User: The target is a bacterial DUF5069 domain-containing protein: MKIEGLRSPQKKVGGLYHFGRMIDKIRLFYDDKLPKEYLSFRGLSAGLDGHLCGFLEINYDQLEERVKAGGTDKEILEWCYVDGHRPNKVQVRIWNGFVSKMGWRDLFLKFVNNIKKQAGIEDRDDIVTLFDLIGLDEGD

The starting binder is an antibody Fv: VH: EVQLVESGGGLVQPGGSLRLSCAASGFTFSILSMHWVRQAPGKGLEWVASIYQDGSYTYYADSVKGRFTISADTSKNTAYLQMNSLRAEDTAVYYCARDSGSSIFTFALAYWGQGTLVTVSS VL: DIQMTQSPSSLSASVGDRVTITCRASQSIFTFLAWYQQKPGKAPKLLIYSASTLQSGVPSRFSGSRSGTDFTLTISSLQPEDFATYYCQQYFVVPLTFGEGTKVEIK

Co-folded model of the target and the binder:
């Protein structure tokens, strides 16, 4: 299902995968435009939002309040850096490598395989990661 | 609007066979699964079987594995449950159900048929 | 297999009461939990999916929450039409499994 205003997790802000999408979900939620299917993933500690907030050393609820106050992606990211962790280039590469491979030979393998089983796509060897699943679900 | 209508229930003796049908209409197709869930008299809900992508993948509860076969006919927009070697403990109302099809992450059973009663008694 | 432990098995309540029903999953199911309402002689009706998201057309007095593997359905002010049996169900893995049900009866 393609959602207007929701970026793929592969779109970068400040060099980081998923940051733009996390902010898009917050903006869409408070505009009453985020589909109900996405609500349980908002700030989920075991999900993409939770991992990114952990990497940036920020609190998701505080991030929500900052996003509600407005501003650009860049301004919000700088707010995260002031109160949290500013990654260097190596750390950005490590985050992007981790998050883009979630589901491949890691702790999320069973999660991805369970979703594939229930979606009837177990034979799809081109669908391996959570990013792959999101792309399939959203028609990328 | 989405509708699911079960049929084919009835009285059958132990060891007998019965075929249930679930006719579906009103779906916007993207990812399709159909499920059978049963409820014995005075008891809770029990998942029985699931079919995905018109038969590419099928799954069964251990209690029915080897005896029941789920299938689909896309030209008729209908799922089936073939029940063989029926036992008294298979007596239940059988519901067909499906998810909304809006996301591969959402498999909650949004649509249910009215149910069809299967009674296995000598 | 994932076992869903639902409690209580029954409860009696008056119109206007706050009612709380709980489910515990035997292992992580993330947010892949649904709540259903069933009235006698009728099919189950989806109330809540993804642990806390209301299905379209469900009154806002119904809410769901999650803490780890513990899930809660709350009816903030019970109405006459809410006397029914409620089931939780995990849909993270096959086999799909339901809680044992909670019958909500008039006091």
């Amino acid at each position: 299902m393609k959602i207007e205003g929701l970026r793929s997790p592969q779109k970068k802000v400040g060099g980081l995968y998923h940051f733009g999408r996390m902010i898009d979900k917050i903006r869409l939620f408070y505009d009453d435009k985020l589909p109900k299917e996405y609500l349980s993933f908002r700030g989920l500690s075991a999900g993409l939002d939770g991992h990114l907030c952990g990497f940036l050393e920020i609190n998701y609820d505080q991030l929500e309040e900052r996003v509600k106050a407005g501003g650009t992606d860049k301004e919000i990211l700088e707010w995260c850096y002031v109160d949290g962790h500013r990654p260097n280039k190596v750390q950005v590469r490590i985050w992007n490598g981790f998050v883009s491979k979630m589901g491949w030979r890691d702790l999320f393998l069973k999660f991805v395989n369970n979703i594939k089983k229930q979606a009837g796509i177990e034979d799809r060897d081109d669908i391996v990661t959570l990013f792959d699943l999101i792309g399939l679900d959203e028609g990328d | 609007e989405v509708q699911l209508v079960e049929s084919g229930g009835g009285l059958v003796q132990p060891g007998g066979s019965l075929r249930l049908s679930c006719a579906a209409s009103g779906f916007t197709f993207s990812i399709l699964s159909m499920h059978w869930v049963r409820q014995a008299p005075g008891k809770g809900l029990e998942w029985v079987a699931s079919i995905y992508q018109d038969g590419s993948y099928t799954y069964y509860a251990d209690s029915v594995k080897g005896r029941f076969t789920i299938s689909a006919d896309t030209s008729k927009n209908t799922a089936y449950l073939q029940m063989n070697s029926l036992r008294a403990e298979d007596t239940a109302v059988y519901y067909c159900a499906r998810d909304s099809g809006s996301s591969i992450f959402t498999f909650a059973l949004a649509y249910w048929g009215q149910g069809t009663l299967v009674t296995v008694s000598s | 297999d994932i076992q869903m432990t639902q409690s209580p098995s029954s409860l009696s309540a008056s119109v206007g009461d706050r009612v709380t029903i709980t489910c515990r999953a035997s292992q992580s199911i993330f947010t892949f939990l649904a709540w259903y309402q069933q009235k006698p002689g009728k099919a189950p009706k989806l109330l809540i999916y993804s642990a806390s998201t209301l299905q379209s057309g469900v009154p806002s007095r119904f809410s769901g929450s999650r803490s780890g593997t513990d899930f809660t359905l709350t009816i903030s002010s019970l109405q006459p039409e809410d006397f029914a049996t409620y089931y939780c169900q995990q849909y993270f893995v096959v086999p799909l499994t339901f809680g044992e049900g909670t019958k909500v009866e008039i006091k």

Where does it sit?

Reply: On a mostly helical surface. H: and L: mark the heavy and light chains, each numbered sequentially, and unprefixed residues are the target's. CDR-H3 meets a hydrophobic patch around Phe41, Ile115 and Leu133, while CDR-H2 follows the Gly120 to Asp123 loop. The light chain faces Lys36, Ser40, Phe111 and Asn114. All structures and binding effects here are computed, not measured.

User: Round 1 is H:F107M. Is that swap favourable or unfavourable for binding?

Reply: Favourable, by prediction, so it gives us the working design. In CDR-H3, H:Phe107 rests against Gln118 and Ala119, which methionine only grazes. Nearby, H:Tyr52 gains a hydrogen bond to Gln118, while L:Tyr91 loses one to Gln118 and H:Tyr59 loses one to the Lys117 backbone. A slimmer, flexible side chain may let its neighbours settle better, though these mixed changes leave the cause unclear.

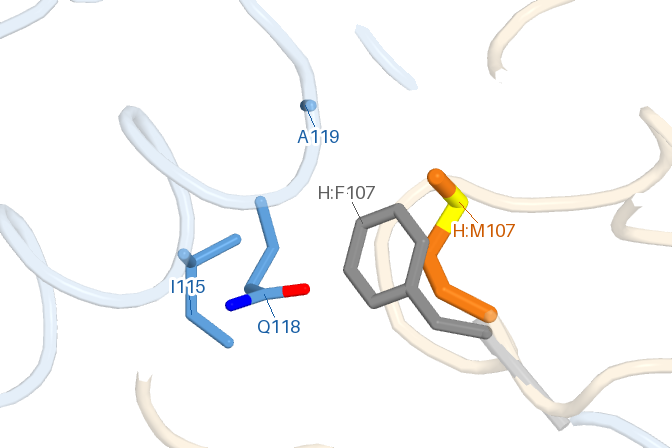
H:F107M beside Ile115, Gln118 and Ala119, with the old side chain gray, the new one orange and target residues blue. Here and below, any dashes link polar atoms that lie close in one sampled model; only those that persist from model to model count as bonds in the text.

User: If the working design acquires H:F105Y + L:S56T, which way does binding move?

Reply: Sharply downward, the prediction says, and neither swap stays. H:Phe105 nestles among Phe41, Ile115, Leu130, Leu133 and Asp137, whereas L:Ser56 in CDR-L2 hardly reaches Lys36. The variant cannot be placed reliably on the target. Burying a hydroxyl in that greasy patch is a plausible cost, but the two swaps are not separated.

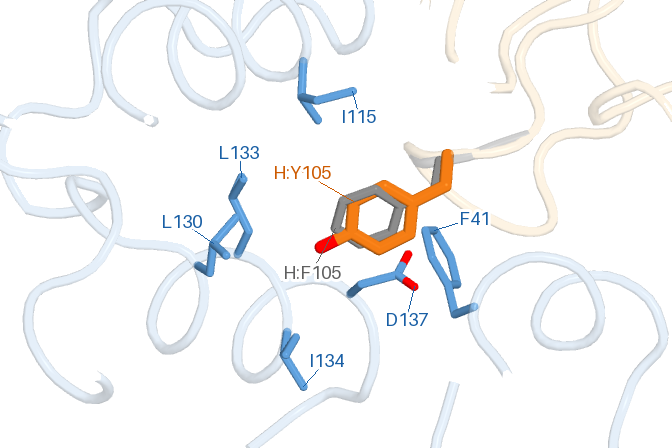
H:F105Y with Phe41, Ile115, Leu130, Leu133, Ile134 and Asp137.

User: Does L:S50E hurt binding?

Reply: Yes, it is predicted to hurt, so serine stays. L:Ser50 in CDR-L2 just brushes Ser40. Glutamate lies against Glu37 and Ser40 and hydrogen-bonds to the latter. Bringing its negative charge up to Glu37 probably costs more than the added contact returns.

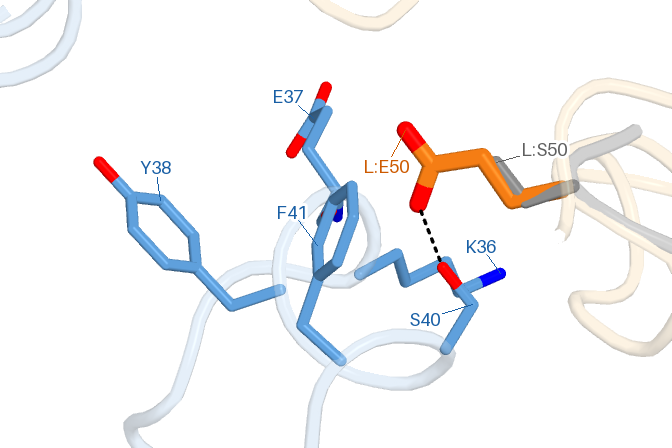
L:S50E near Lys36, Glu37, Tyr38, Ser40 and Phe41.

User: Is H:F105V a neutral change?

Reply: No, it is computed to be very detrimental and is dropped. No dependable bound structure emerges. Valine is hydrophobic but short, and presumably cannot span the patch from Phe41 to Leu133 as the phenyl ring does.

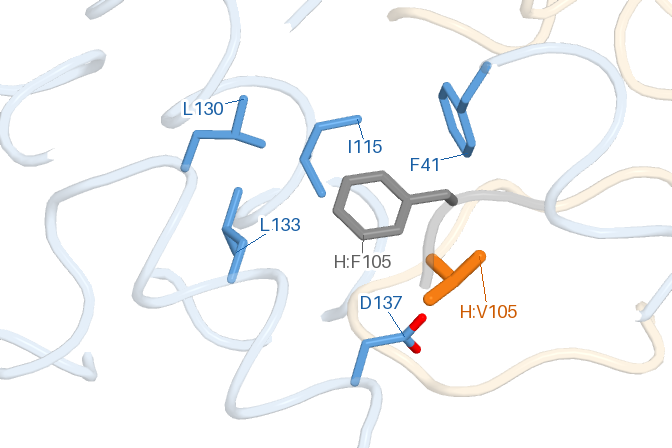
H:F105V laid onto the earlier design's pose, among Phe41, Ile115, Leu130, Leu133 and Asp137.

User: Does the L:V93I variant bind less well than the working design?

Reply: No, about as well in the model, and valine remains. Either side chain at this CDR-L3 position leans on Asn114. The extra carbon finds no new partner, and added heavy-chain packing against Gln118 and Ala119 makes no evident difference.

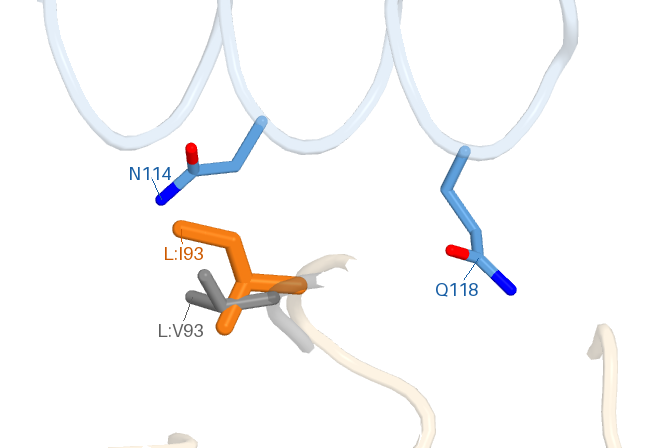
L:V93I next to Asn114 and Gln118.

User: Is L:F92Y + L:V94I likely to make the binder stickier?

Reply: Yes, it is predicted to be stickier, and both CDR-L3 swaps join the working design. L:Tyr92 keeps the ring's contacts with Phe111 and Asn114 and adds a hydrogen bond to Asn114. L:Val94 skims Lys117 and Gln118, and isoleucine skims only Gln118. The new bond is an appealing explanation, but this round cannot divide the credit.

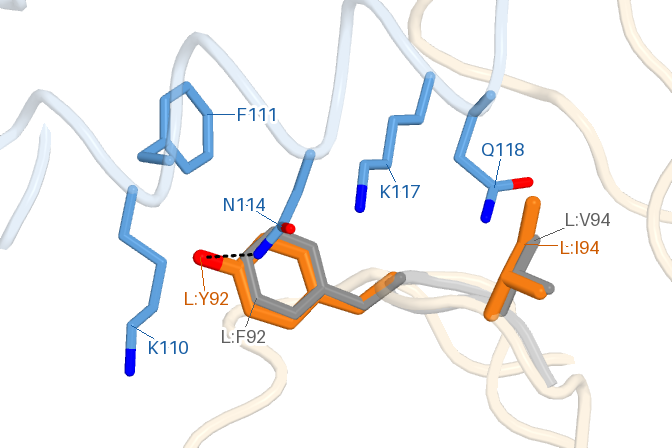
L:F92Y + L:V94I with Lys110, Phe111, Asn114, Lys117 and Gln118.

User: Is L:F30Y favourable or unfavourable?

Reply: Neither; it looks neutral in the prediction and is not adopted. Both rings at this CDR-L1 position cover Ala46 and Phe111, and the hydroxyl picks up no hydrogen bond to the target.

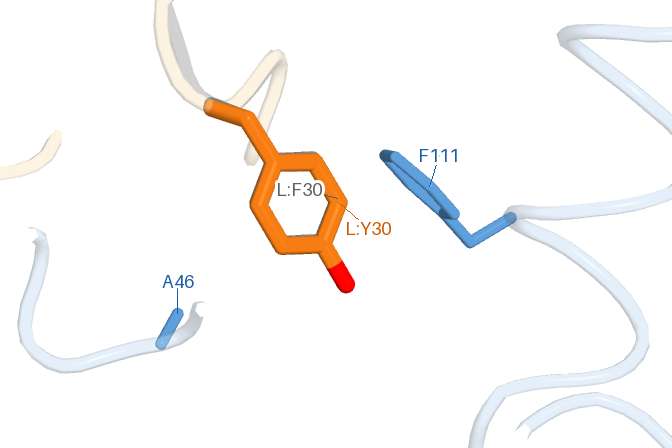
L:F30Y beside Ala46 and Phe111.

User: Suppose the working design takes on L:Y92W + L:L96Y. Where does binding go?

Reply: Far downward, by computation, so the pair is discarded. L:Tyr92 touches Phe111 and bonds to Asn114, while L:Leu96 sits just at the edge of Gln118. The variant has no trustworthy placement. Tryptophan removes the bonding hydroxyl, and two larger side chains may crowd CDR-L3, but either swap could be responsible.

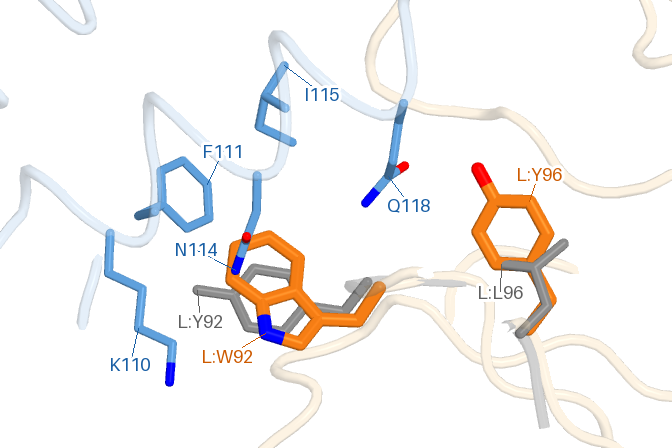
L:Y92W + L:L96Y with Lys110, Phe111, Asn114, Ile115 and Gln118.

User: Does L:T31I hurt binding?

Reply: No, it is predicted to help, and it carries forward. L:Thr31 in CDR-L1 contacts Ser40 and Leu44 and hydrogen-bonds to Ser40. Isoleucine gives up that bond, keeps both contacts and also reaches Phe41. Ser40 now bonds to L:Ser52, L:Thr53 and the L:Ser50 backbone. The likely benefit is better hydrophobic cover while CDR-L2 satisfies the target's hydroxyl.

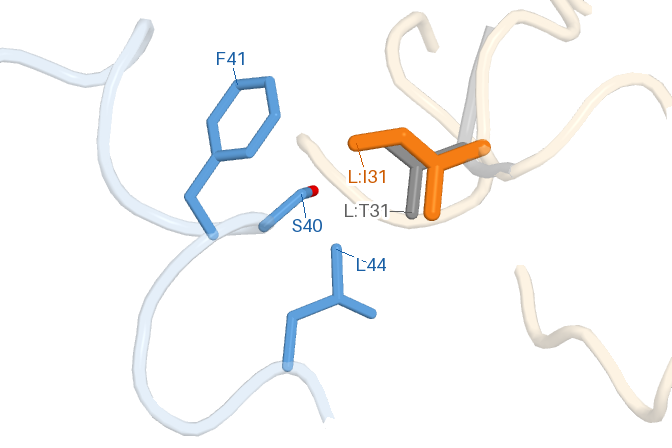
L:T31I against Ser40, Phe41 and Leu44.

User: Is L:Q55N neutral as far as binding goes?

Reply: Yes, neutral in the model, so glutamine stays. This CDR-L2 position lies on the rim, where either amide makes only glancing contact with Lys36.

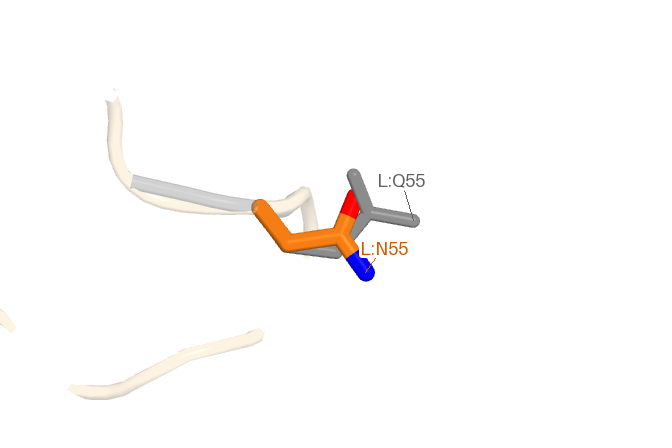
L:Q55N, with no target residue close enough to draw.

User: Does the H:M107E variant bind less well than the working design?

Reply: Yes, far less well by prediction, and methionine is retained. H:Met107 by now rests on Gln118, while the glutamate variant yields no reliable complex. Since phenylalanine and methionine are both accommodated, the trouble may be a charge placed where water cannot easily reach it.

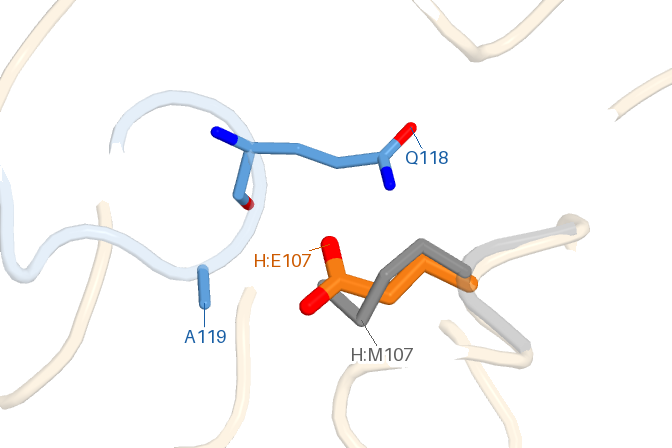
H:M107E near Gln118 and Ala119.

User: Is H:Y52I + H:I104Y likely to make the binder stickier?

Reply: No, it is expected to be less sticky and is set aside. H:Tyr52 in CDR-H2 lies across Gln118, Ala119 and Gly120, of which isoleucine keeps only Gln118. In CDR-H3, replacing H:Ile104 with tyrosine trades Ile115 and Leu133 for Leu136, although the Ala119 contact and the backbone bond to Asp137 survive. Lost packing at either position could explain the decline.

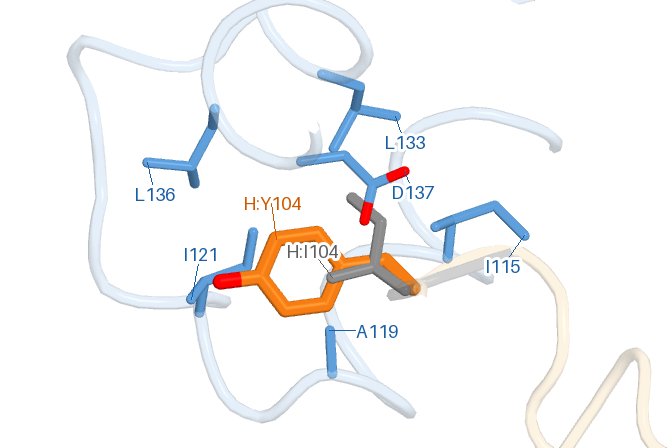
H:I104Y among Ile115, Ala119, Ile121, Leu133, Leu136 and Asp137.

User: This round repeats L:F30Y, now beside L:Ile31. Favourable or unfavourable?

Reply: Neither; predicted binding again stays level, and phenylalanine remains. Either ring still meets Ala46 and Phe111, so the new neighbour seems to give the hydroxyl no extra role.

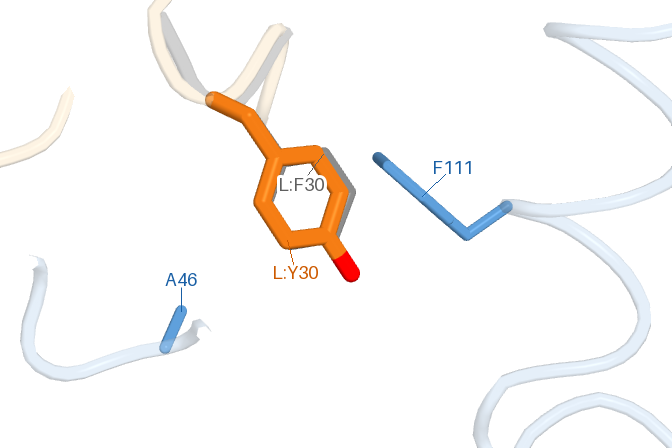
L:F30Y in this round, with Ala46 and Phe111.

User: If the working design gains H:S102L + L:L96N, which way does binding move?

Reply: Upward, the model suggests, and both are kept. In CDR-H3, H:Leu102 loses serine's hydrogen bond to Glu37 but still lies against that residue. In CDR-L3, L:Asn96 turns leucine's faint contact with Gln118 into a hydrogen bond. An amide is a natural partner for glutamine, but neither swap appears alone, so the gain belongs to the pair.

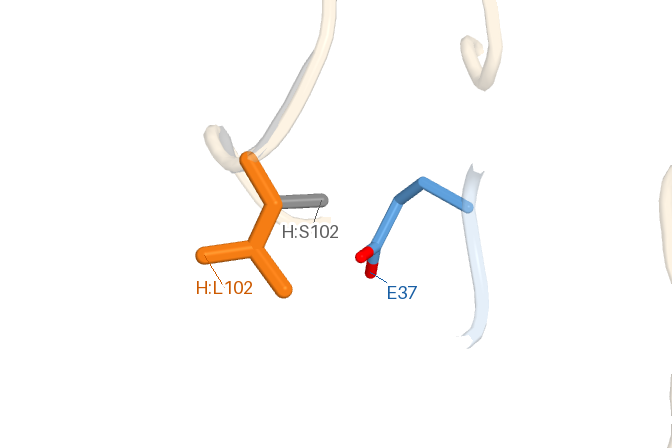
H:S102L beside Glu37.

User: Does H:I104L + L:Y91G hurt binding?

Reply: Yes, the predicted loss is large, and both are dropped. H:Leu104 keeps the backbone bond to Asp137 but leaves Ile115, Ala119 and Leu133 for Leu136, suggesting that side-chain shape matters here. L:Tyr91 in CDR-L3 scarcely meets Gln118, and the same goes for glycine. Removing the ring might undermine the surrounding loops, which target contacts would not reveal.

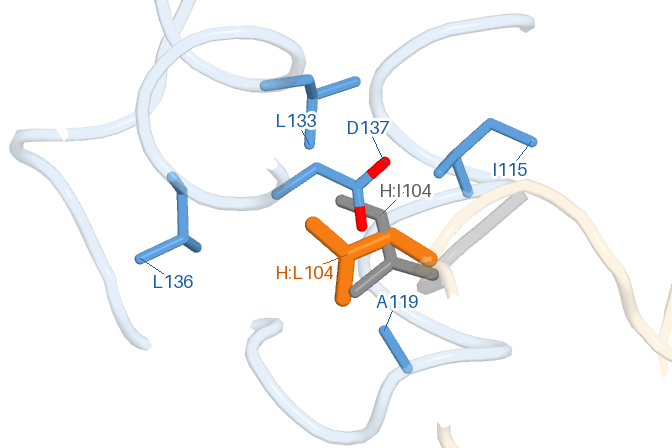
H:I104L with Ile115, Ala119, Leu133, Leu136 and Asp137.

User: Is H:Y59D a neutral change?

Reply: Yes, it is computed to be neutral, and tyrosine stays. H:Tyr59 in CDR-H2 leans on Lys117 and hydrogen-bonds to Glu122. Aspartate holds no lasting contact, and H:Tyr57 also loses its bond to the Asp123 backbone. The contacts do not explain why this costs so little.

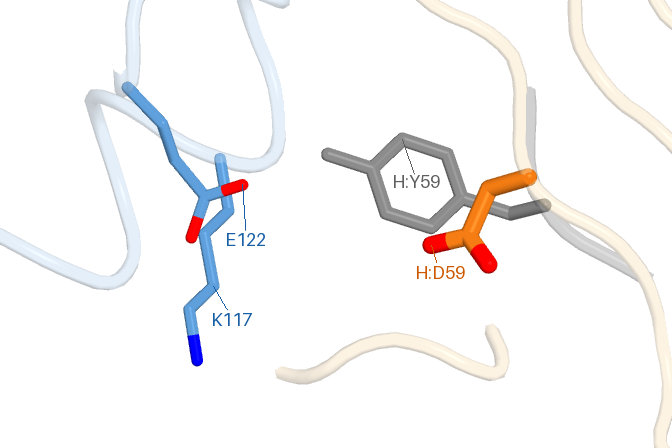
H:Y59D near Lys117 and Glu122.

User: Does the H:F105L + L:S52A variant bind less well than the working design?

Reply: Yes, less well in the prediction, so it is not kept. H:Leu105 holds on to Phe41 and Ile115 but loses the ring's contacts with Leu130, Leu133, Ile134 and Asp137. L:Ala52 cannot make serine's hydrogen bond to Ser40. An underfilled patch and the missing bond may both contribute.

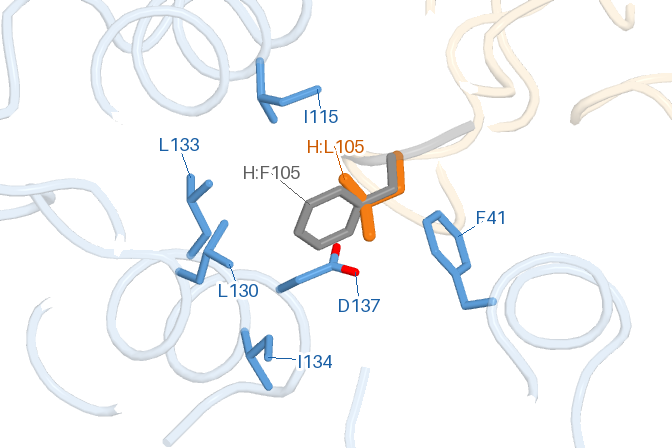
H:F105L among Phe41, Ile115, Leu130, Leu133, Ile134 and Asp137.

User: Which design is best overall?

Reply: The one carrying H:S102L + H:F107M + L:T31I + L:F92Y + L:V94I + L:L96N. It is predicted to bind far better than the start, with a confidently modelled interface.

Its sequence is: VH: EVQLVESGGGLVQPGGSLRLSCAASGFTFSILSMHWVRQAPGKGLEWVASIYQDGSYTYYADSVKGRFTISADTSKNTAYLQMNSLRAEDTAVYYCARDSGLSIFTMALAYWGQGTLVTVSS VL: DIQMTQSPSSLSASVGDRVTITCRASQSIFIFLAWYQQKPGKAPKLLIYSASTLQSGVPSRFSGSRSGTDFTLTISSLQPEDFATYYCQQYYVIPNTFGEGTKVEIK

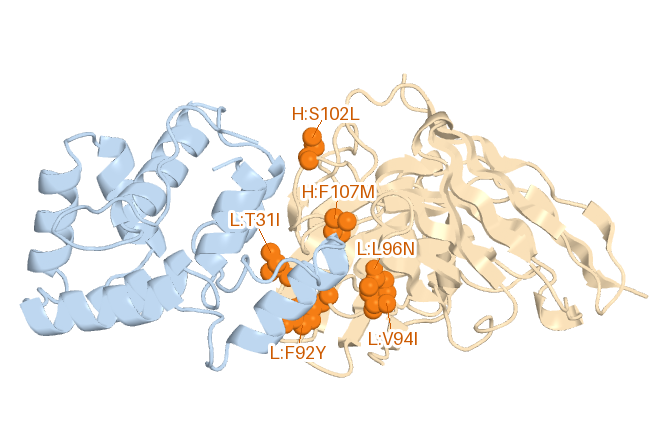
The whole final complex, with the target pale blue, the binder pale orange and side chains that differ from the start as orange spheres.

User: What does this target want from a binder?

Reply: The predictions favour a closely fitted hydrophobic centre. H:Phe105 spans Phe41, Ile115, Leu130, Leu133 and Ile134, with H:Ile104 beside it, and every variant altering either fares worse, though mostly alongside a second swap. They also favour flexible, uncharged H:Met107 by Gln118 and nonpolar L:Ile31 over Phe41 and Leu44. L:Phe30 and the untested L:Phe32 supply rings against Phe111.

Around that centre, the favoured design offers uncharged hydrogen-bond partners: L:Tyr92 for Asn114, L:Asn96 and H:Tyr52 for Gln118, CDR-L2 for Ser40, and H:Ser103 and the H:Ile104 backbone for Asp137. The swaps tried at L:Phe30, L:Gln55, L:Val93 and H:Tyr59 leave predicted binding about level.

The predictions argue against shrinking H:Phe105 and against glutamate in place of H:Met107 or L:Ser50. Paired swaps also suggest caution about adding a hydroxyl to H:Phe105, reshaping H:Ile104, crowding CDR-L3 or removing the rings of H:Tyr52 and L:Tyr91.